# Side-chain changes in a nanobody against a YlxM family protein

The starting design was a 125-residue nanobody modelled against a YlxM family DNA-binding protein from Kallipyga. Nothing was measured experimentally; all structures and binding effects are computational predictions.

Starting nanobody: QVQLQESGGGLVQAGGSLRLSCAASGRREFRPIMGWFRQAPGKEREFVAAIILIGGETKYVDSVKGRFTISRDNSKNTVYLEMNSLKPEDTAVYYCGAMNGFILVGIDPELMDYWGQGTQVTVSS

Target: MDPKIEIGLLLSAYGSLLTDNQEDLMEAYYFNDLSLQEIADNAGISKQAVSDQVRKARTKLRKMEDKVHHVEMVLACQSVIEDLDRTVNELDPENSGRIKALINQLNTILFKERREG

Modelled complex:
Amino acid sequence: MDPKIEIGLLLSAYGSLLTDNQEDLMEAYYFNDLSLQEIADNAGISKQAVSDQVRKARTKLRKMEDKVHHVEMVLACQSVIEDLDRTVNELDPENSGRIKALINQLNTILFKERREG
Amino acid sequence: QVQLQESGGGLVQAGGSLRLSCAASGRREFRPIMGWFRQAPGKEREFVAAIILIGGETKYVDSVKGRFTISRDNSKNTVYLEMNSLKPEDTAVYYCGAMNGFILVGIDPELMDYWGQGTQVTVSS
Repeated sequence: MDPKIEIGLLLSAYGSLLTDNQEDLMEAYYFNDLSLQEIADNAGISKQAVSDQVRKARTKLRKMEDKVHHVEMVLACQSVIEDLDRTVNELDPENSGRIKALINQLNTILFKERREG
Repeated sequence: QVQLQESGGGLVQAGGSLRLSCAASGRREFRPIMGWFRQAPGKEREFVAAIILIGGETKYVDSVKGRFTISRDNSKNTVYLEMNSLKPEDTAVYYCGAMNGFILVGIDPELMDYWGQGTQVTVSS
């Protein structure tokens, strides 16, 4: 798996467990494609401090996934959704509306932000 | 909370071009998929284009394929929609949206966690 994709999944699932600073550094490094030096310059800290915080954040995210396996489950569901979409389009594209509605429901279950109780 | 701001709309002659921008800012709630939707008067908001921010995979509605291009500037946290060969039927309010997910299957307005305010695009004949 592409490391950026892995980290994106982990941040989506567990990013709230990071400090605000760690989350900012992870987004800058992985999603905004800034170098460690550019991040260090922007934040007014050393490159080593940025590298240390990125490493600590990455370790914490991976440790949580090793216990919870949420990302693993989401990926498995996405694989099934892709297979369903392809199969429906191959078998009967004109009469696939009900199945595509079910695919949309699955996407809602997996990805729609849930209200916290 | 993520804040999305569209810009770049306006009035243009048929056959012309516009470039829309969607700048994301605010709280630290990354969303891996961003997309453009449009709503003509009296119609429901419909999907136009989407991009996965990591890896850059894109998807378009058939009516805009070859004419519209979605892209991202990774360093500016901004997503663009370049619209060429515009037609009167492209007239709509264009909205930027953001959602969770890592595949571009079943992209629908109801899946968006955040929306921008919209920008008007008017294509005169």

Numbering runs sequentially along each chain rather than by an antibody scheme. The nanobody sat on a mostly helical surface. CDR1 met the target's acidic stretch from Asp20 to Glu27, CDR2 lay against target Ile5 and Phe31, and the framework reached target Asn32. CDR3 spread across the target from Leu9 to Ile81 and on to the loop holding Lys112 and Glu113. Every change below was made in the nanobody.

## Trial 1: Tyr30 and Asn103

Tyrosine went in place of Phe30, which lay against target Glu27 and Phe31, and asparagine in place of Ile103, which touched target Gln78 and Glu82. The result was a better predicted binder and became the current lead.

Tyr30 rested on target Ser12 and Phe31, while Asn103 hydrogen-bonded to target Glu82. An amide plausibly suited that polar surface better than a hydrocarbon, though neither change was tested alone.

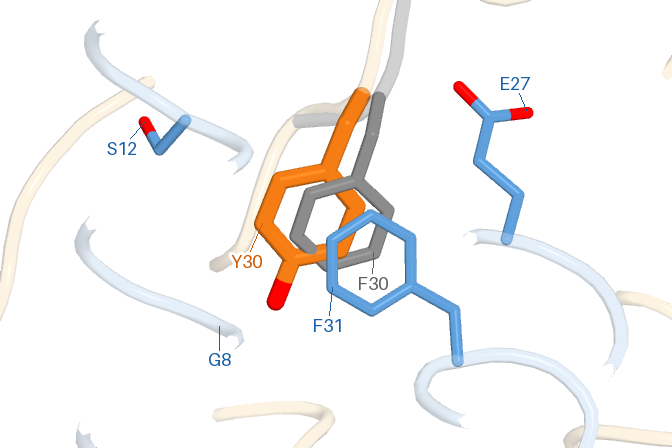
Tyrosine (orange) in place of Phe30 (gray), with target Ser12, Glu27 and Phe31 (blue). Here and below, any dashes link polar atoms that lie close in one sampled model; the text counts only contacts that most of the models share.

## Trial 2: Asn28 and Glu31

This trial put asparagine in place of Arg28 and glutamate in place of Arg31. The arginines formed salt bridges with target Asp24 and Glu113, respectively. The variant was expected to be a much weaker binder than the current lead.

It could not be placed reliably on the target. Removing positive charges and adding a negative one probably suited these acidic patches poorly.

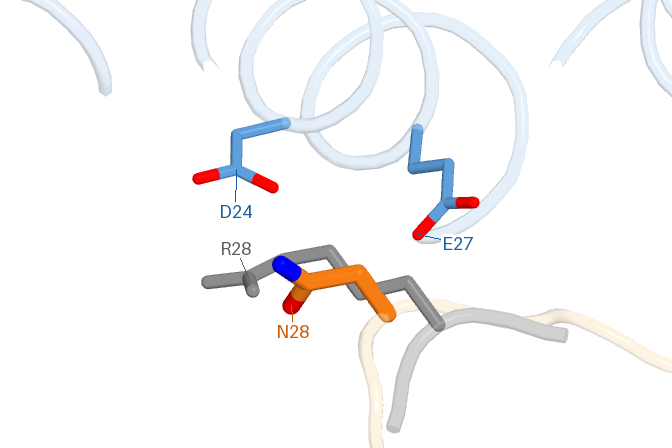
Asparagine in place of Arg28, overlaid on the earlier pose beside target Asp24 and Glu27.

## Trial 3: Leu54, Ala100 and Ile102

Leucine went in place of Ile54, alanine in place of Asn100 and isoleucine in place of Phe102. Ile54 touched target Lys4, Ile5 and Phe31, Asn100 hydrogen-bonded to target Ser12, and Phe102 covered target Leu9, Val74 and Gln78. This gave a poorer predicted binder.

Alanine could not keep the hydrogen bond, and binder Arg31 lost its salt bridge. All three new side chains still made contact, so lost polar bonds may explain the decline.

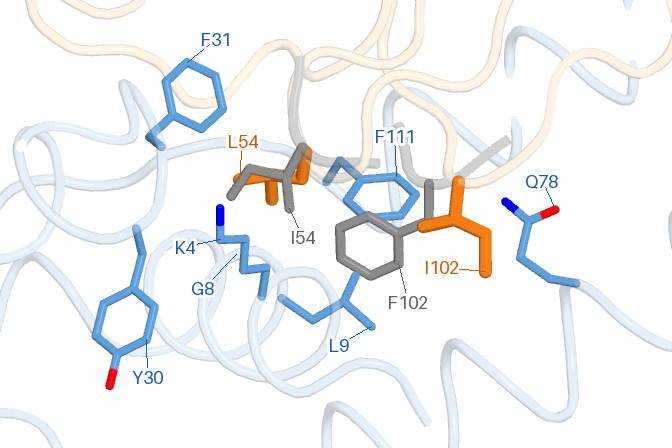
Isoleucine in place of Phe102 and leucine in place of Ile54, near target Leu9, Phe31 and Phe111.

## Trial 4: Leu54, Gln111 and Phe112

Leucine in place of Ile54 came with glutamine in place of Leu111, which leaned on target Asn107 and Thr108, and phenylalanine in place of Met112, whose backbone bonded to target Lys112. A weaker binder was expected.

The backbone bond survived, but Gln111 only grazed the target and Leu54 lacked the contact with target Lys4. Looser packing was a possible cause.

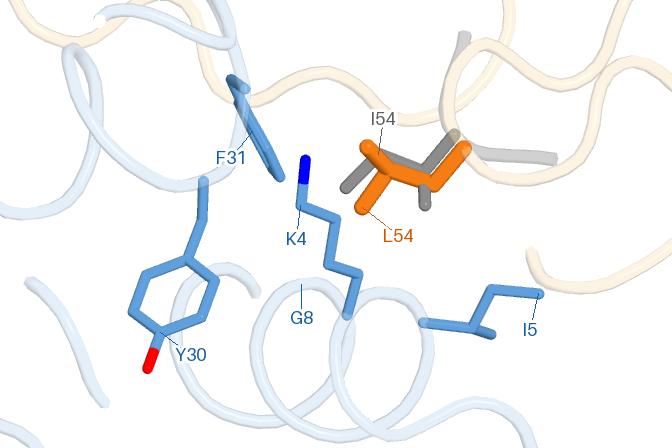
Leucine in place of Ile54, with target Lys4, Ile5 and Phe31.

## Trial 5: Ile28 and Arg113

The changes were isoleucine in place of Arg28, paired with target Asp24, and arginine in place of Asp113, paired with target Lys112 but close to target Glu113. The design was a far poorer predicted binder.

No dependable pose emerged. Giving up both salt bridges probably outweighed any relief of repulsion from the glutamate.

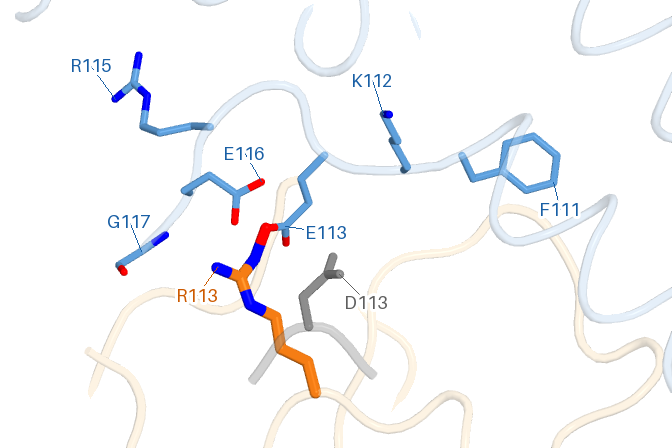
Arginine in place of Asp113, near target Lys112, Glu113 and Arg115.

## Trial 6: Ser101 and Tyr102

Serine went in place of Gly101, which skimmed target Gln78 and Phe111, and tyrosine in place of Phe102, seated on target Leu9, Val74 and Gln78. This variant was expected to be a much weaker binder.

Its position on the target was uncertain. The site may have lacked room for added hydroxyls, or the loop may have needed glycine's flexibility.

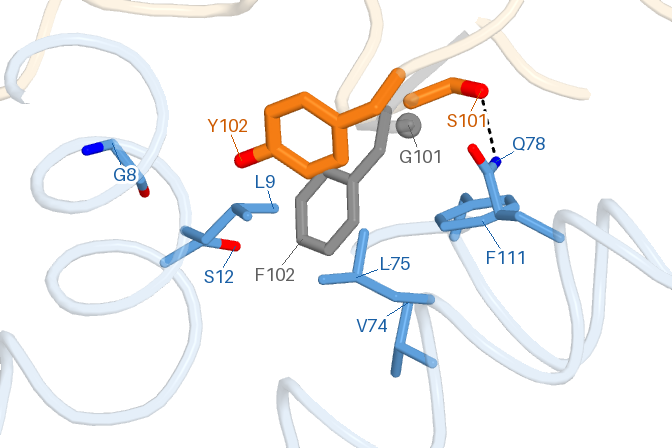
Tyrosine in place of Phe102 and serine in place of Gly101, with target Leu9, Gln78 and Phe111.

## Trial 7: Gln54 and His103

Glutamine was tried in place of Ile54, beside target Lys4, Ile5 and Phe31, with histidine in place of Asn103, the partner of target Glu82. The pair made a poorer predicted binder.

Gln54 no longer touched target Phe31, and His103 lay against the glutamate without a hydrogen bond. Weaker nonpolar packing may have mattered, as may lost framework bonds to target Asn32 and Asp33.

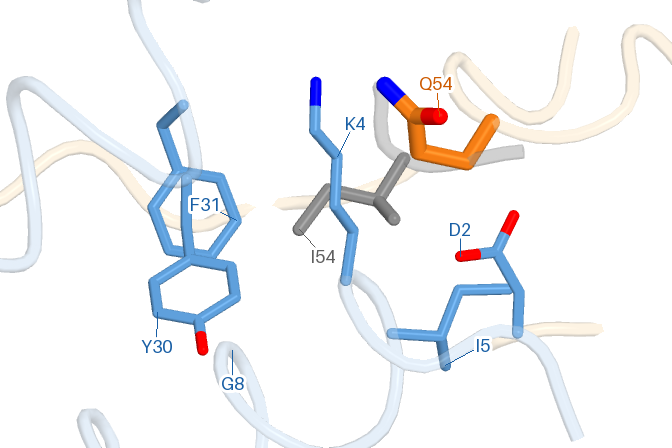
Glutamine in place of Ile54, among target Lys4, Ile5 and Phe31.

## Trial 8: Asp29, Ser108 and Asp111

Aspartate went in place of Glu29, near target Glu113; serine in place of Asp108, which brushed target Asn104; and aspartate in place of Leu111, on target Asn107 and Thr108. The result was expected to be a weaker binder.

Asp111 gained a salt bridge with target Lys112, but binder Glu110 and Met112 lost their backbone bonds to that lysine. Asp29 and Ser108 held no lasting contacts. The new charge pair apparently did not repay the losses.

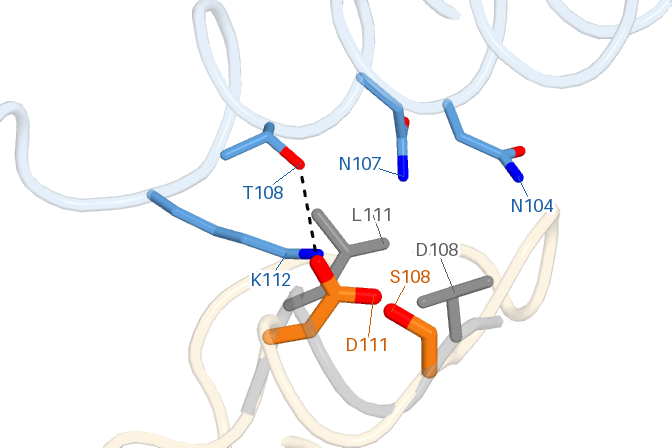
Aspartate in place of Leu111 and serine in place of Asp108, with target Asn104, Thr108 and Lys112.

## Trial 9: Leu29, Tyr32 and Asn106

Leucine went in place of Glu29, near the like-charged target Glu113. Tyrosine in place of Pro32 and asparagine in place of Gly106 altered residues that only brushed target Ser12 and Asn107, respectively. This was a far better predicted binder and became the current lead.

Leu29 settled on target Phe31, its backbone bonding to target Glu27. Tyr32 hydrogen-bonded to target Glu113, and Asn106 to target Asn104, although binder Arg28 lost its bridge to target Asp24. Less repulsion, added packing and new hydrogen bonds could all have contributed.

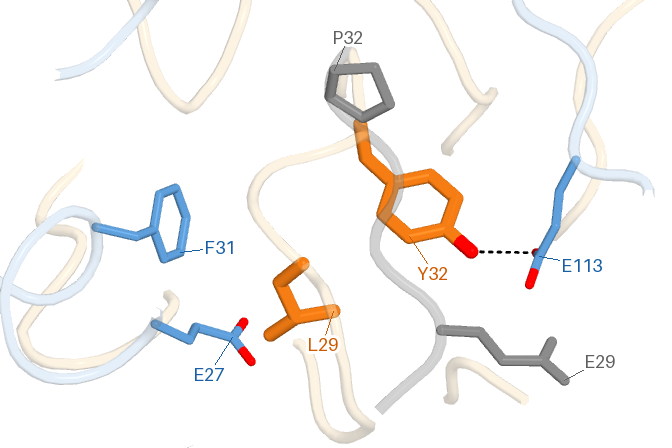
Leucine in place of Glu29 and tyrosine in place of Pro32, with the old binder overlaid, near target Glu27, Phe31 and Glu113.

## Trial 10: Pro31, Asp53 and Ala102

This trial put proline in place of Arg31, paired with target Glu113; aspartate in place of Leu53, against target Phe31; and alanine in place of Phe102, now spanning target Gly8, Leu9, Ser12 and Phe111. A much weaker binder was expected.

Pro31 touched target Leu9 and Phe111 but offered no charge, Asp53 scarcely reached the target, and Ala102 kept only target Phe111. Losing a salt bridge and hydrophobic cover together was the likely cause.

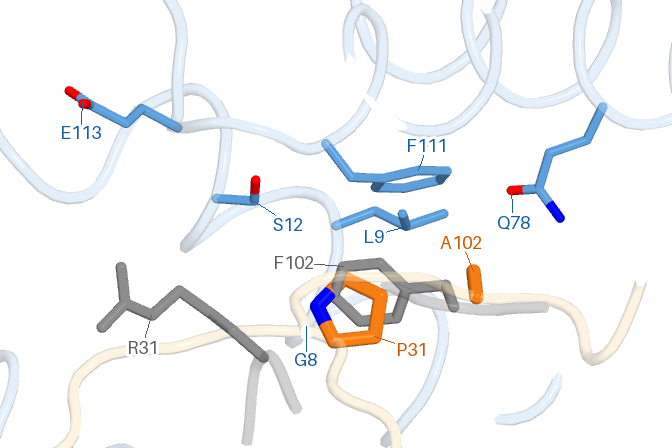
Alanine in place of Phe102 and proline in place of Arg31, with target Leu9, Phe111 and Glu113.

## Trial 11: Ser32 and Leu54

Serine went in place of Tyr32, bonded to target Glu113, and leucine in place of Ile54, still on target Lys4, Ile5 and Phe31. Expected to be a stronger binder, this design became the current lead.

Ser32 made no persistent contact, while Leu54 lay along target Ile5, Gly8 and Leu9. Leucine may have fitted that helix better here, but it had also appeared in two poorer variants, so any benefit could depend on the surrounding changes.

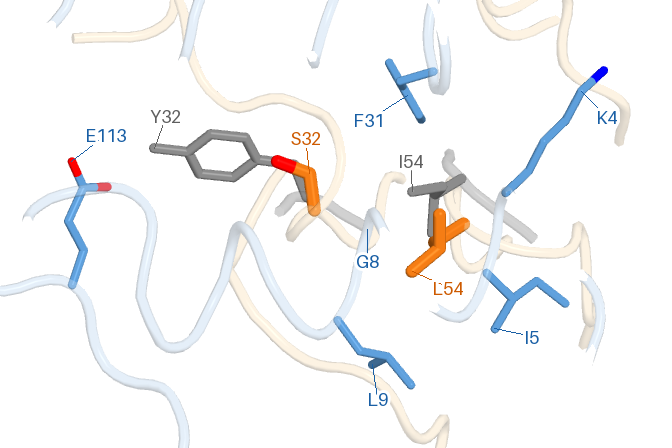
Leucine in place of Ile54 and serine in place of Tyr32, with target Ile5, Gly8, Leu9 and Glu113.

## Trial 12: Tyr31 and Pro111

Tyrosine was tried in place of Arg31, the partner of target Glu113, and proline in place of Leu111, now against target Asn104. The variant was a far poorer predicted binder.

Tyr31 touched target Ser12 instead, Pro111 made no stable contact, and framework bonds to target Asn32 disappeared. The lost charge pair probably hurt, though proline may also have distorted CDR3.

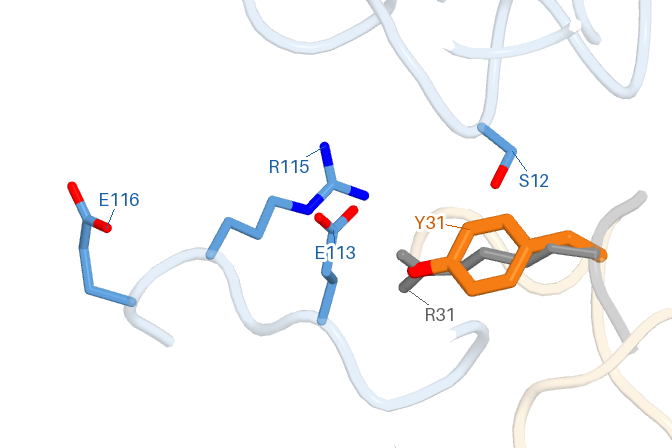
Tyrosine in place of Arg31, near target Ser12 and Glu113.

## Trial 13: Asp54, Val101 and Asn105

Aspartate went in place of Leu54, on target Ile5, Gly8 and Leu9; valine in place of Gly101, which grazed target Phe111; and asparagine in place of Val105, on target Ile81 and Asp85. Together they were expected to give a much weaker binder.

The nanobody adopted a different pose, with Val101 against target Ile7, Leu10, Tyr30 and Arg58, and the other two largely disengaged. Polar groups on hydrophobic patches, or bulk at the glycine, may have disfavored the earlier arrangement.

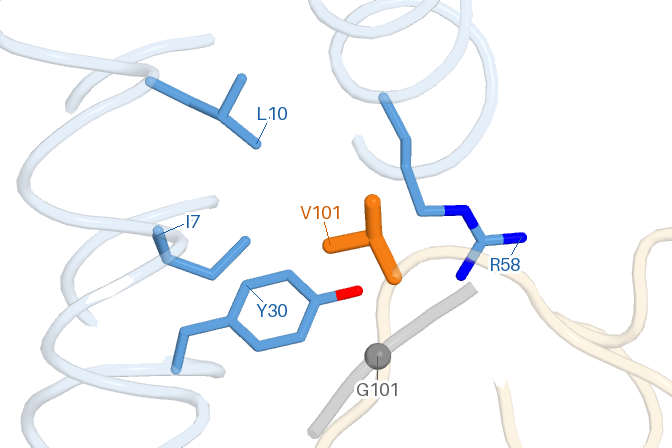
Valine in place of Gly101, with the old binder overlaid, near target Ile7, Leu10, Tyr30 and Arg58.

## Trial 14: Asn55 and Gly103

The changes were asparagine in place of Gly55, which skimmed target Ile5, and glycine in place of Asn103, by now bonded to target Asn107. The result was a comparable predicted binder, and the current lead stayed.

Asn55 rested on target Ile5, while Gly103 gave up the hydrogen bond. Either the effects cancelled or neither mattered much.

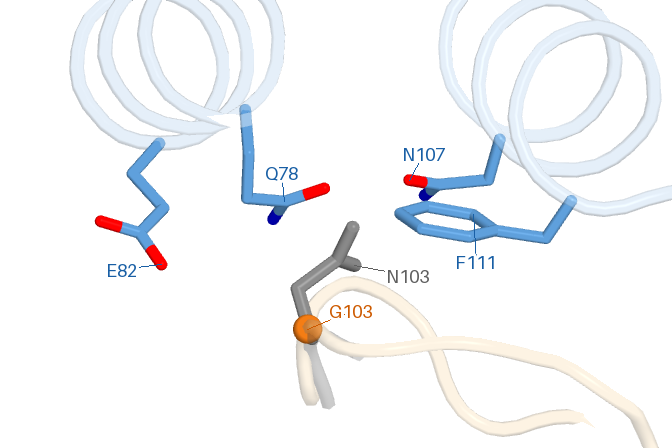
Glycine in place of Asn103, with target Gln78, Glu82 and Asn107.

## Trial 15: Asn28, Phe30 and His31

Asparagine went in place of Arg28, phenylalanine in place of Tyr30 and histidine in place of Arg31. The arginines paired with target Glu23 and Glu113, respectively, while Tyr30 hydrogen-bonded to target Glu23 and touched target Leu11, Ser12, Glu27 and Phe31. This produced a far poorer predicted binder.

Asn28 hardly reached the target, Phe30 kept only target Phe31, and His31 held target Glu113 by just a hydrogen bond. CDR1 had probably lost much of its grip on the target's carboxylates.

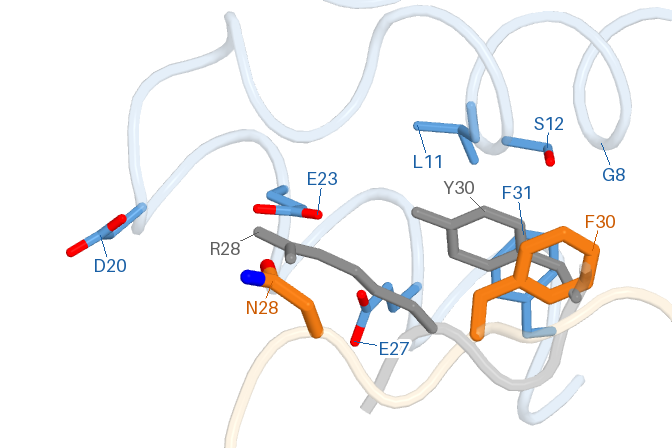
Phenylalanine in place of Tyr30 and asparagine in place of Arg28, with target Glu23, Glu27 and Phe31.

## Trial 16: Phe53, Ser101 and Asp105

Phenylalanine went in place of Leu53, against target Phe31; serine in place of Gly101, near target Phe111; and aspartate in place of Val105, on target Ile81 and Asp85. The design was expected to be a much weaker binder.

No trustworthy pose was available to explain this. Repulsion from target Asp85 was plausible, as was crowding at the former glycine.

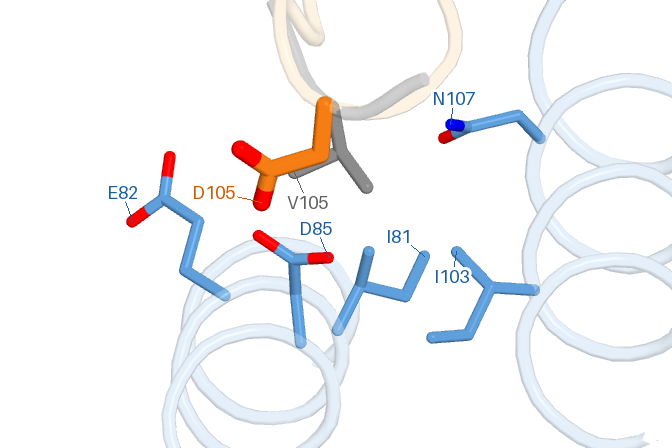
Aspartate in place of Val105, overlaid on the earlier pose beside target Ile81 and Asp85.

## The final design

The design from trial 11 was the best overall, a far better predicted binder than the start, with a confidently modelled interface. It carried Tyr30 and Asn103 from trial 1, Leu29 and Asn106 from trial 9, and Ser32 and Leu54 from trial 11.

Final nanobody: QVQLQESGGGLVQAGGSLRLSCAASGRRLYRSIMGWFRQAPGKEREFVAAIILLGGETKYVDSVKGRFTISRDNSKNTVYLEMNSLKPEDTAVYYCGAMNGFNLVNIDPELMDYWGQGTQVTVSS

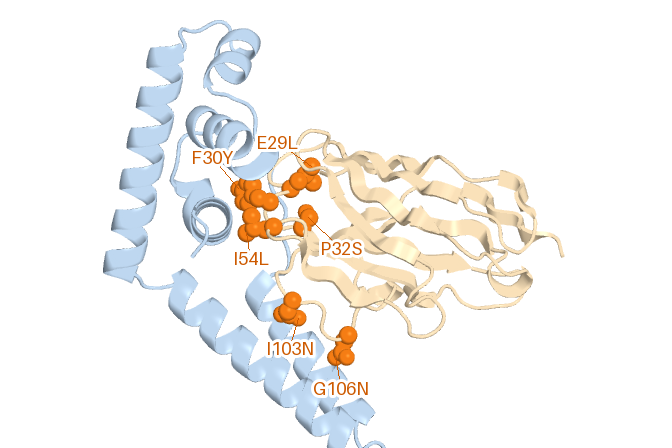
The final complex, with the target pale blue, the binder pale orange and side chains differing from the start as orange spheres.

## What this target wants

Because changes always came in groups, preferences at single positions remain inferences. The predictions favored a positively charged CDR1, with Arg27 and Arg28 facing the target's acidic helix and Arg31 pairing with target Glu113. They also favored hydrophobic cover: binder Leu29, Tyr30 and Leu53 around target Phe31, Leu54 and Phe102 over target Leu9, and Val105 on target Ile81. Binder asparagines suited target Asn32, Asn104 and Asn107, and binder Asp113 complemented target Lys112. Binder positions 32, 55 and 103 appeared more tolerant.

The predictions disfavored variants that removed binder Arg28 or Arg31, enlarged Gly101, replaced Phe102 or Leu111, or put polar or acidic side chains at binder positions 53, 54 or 105.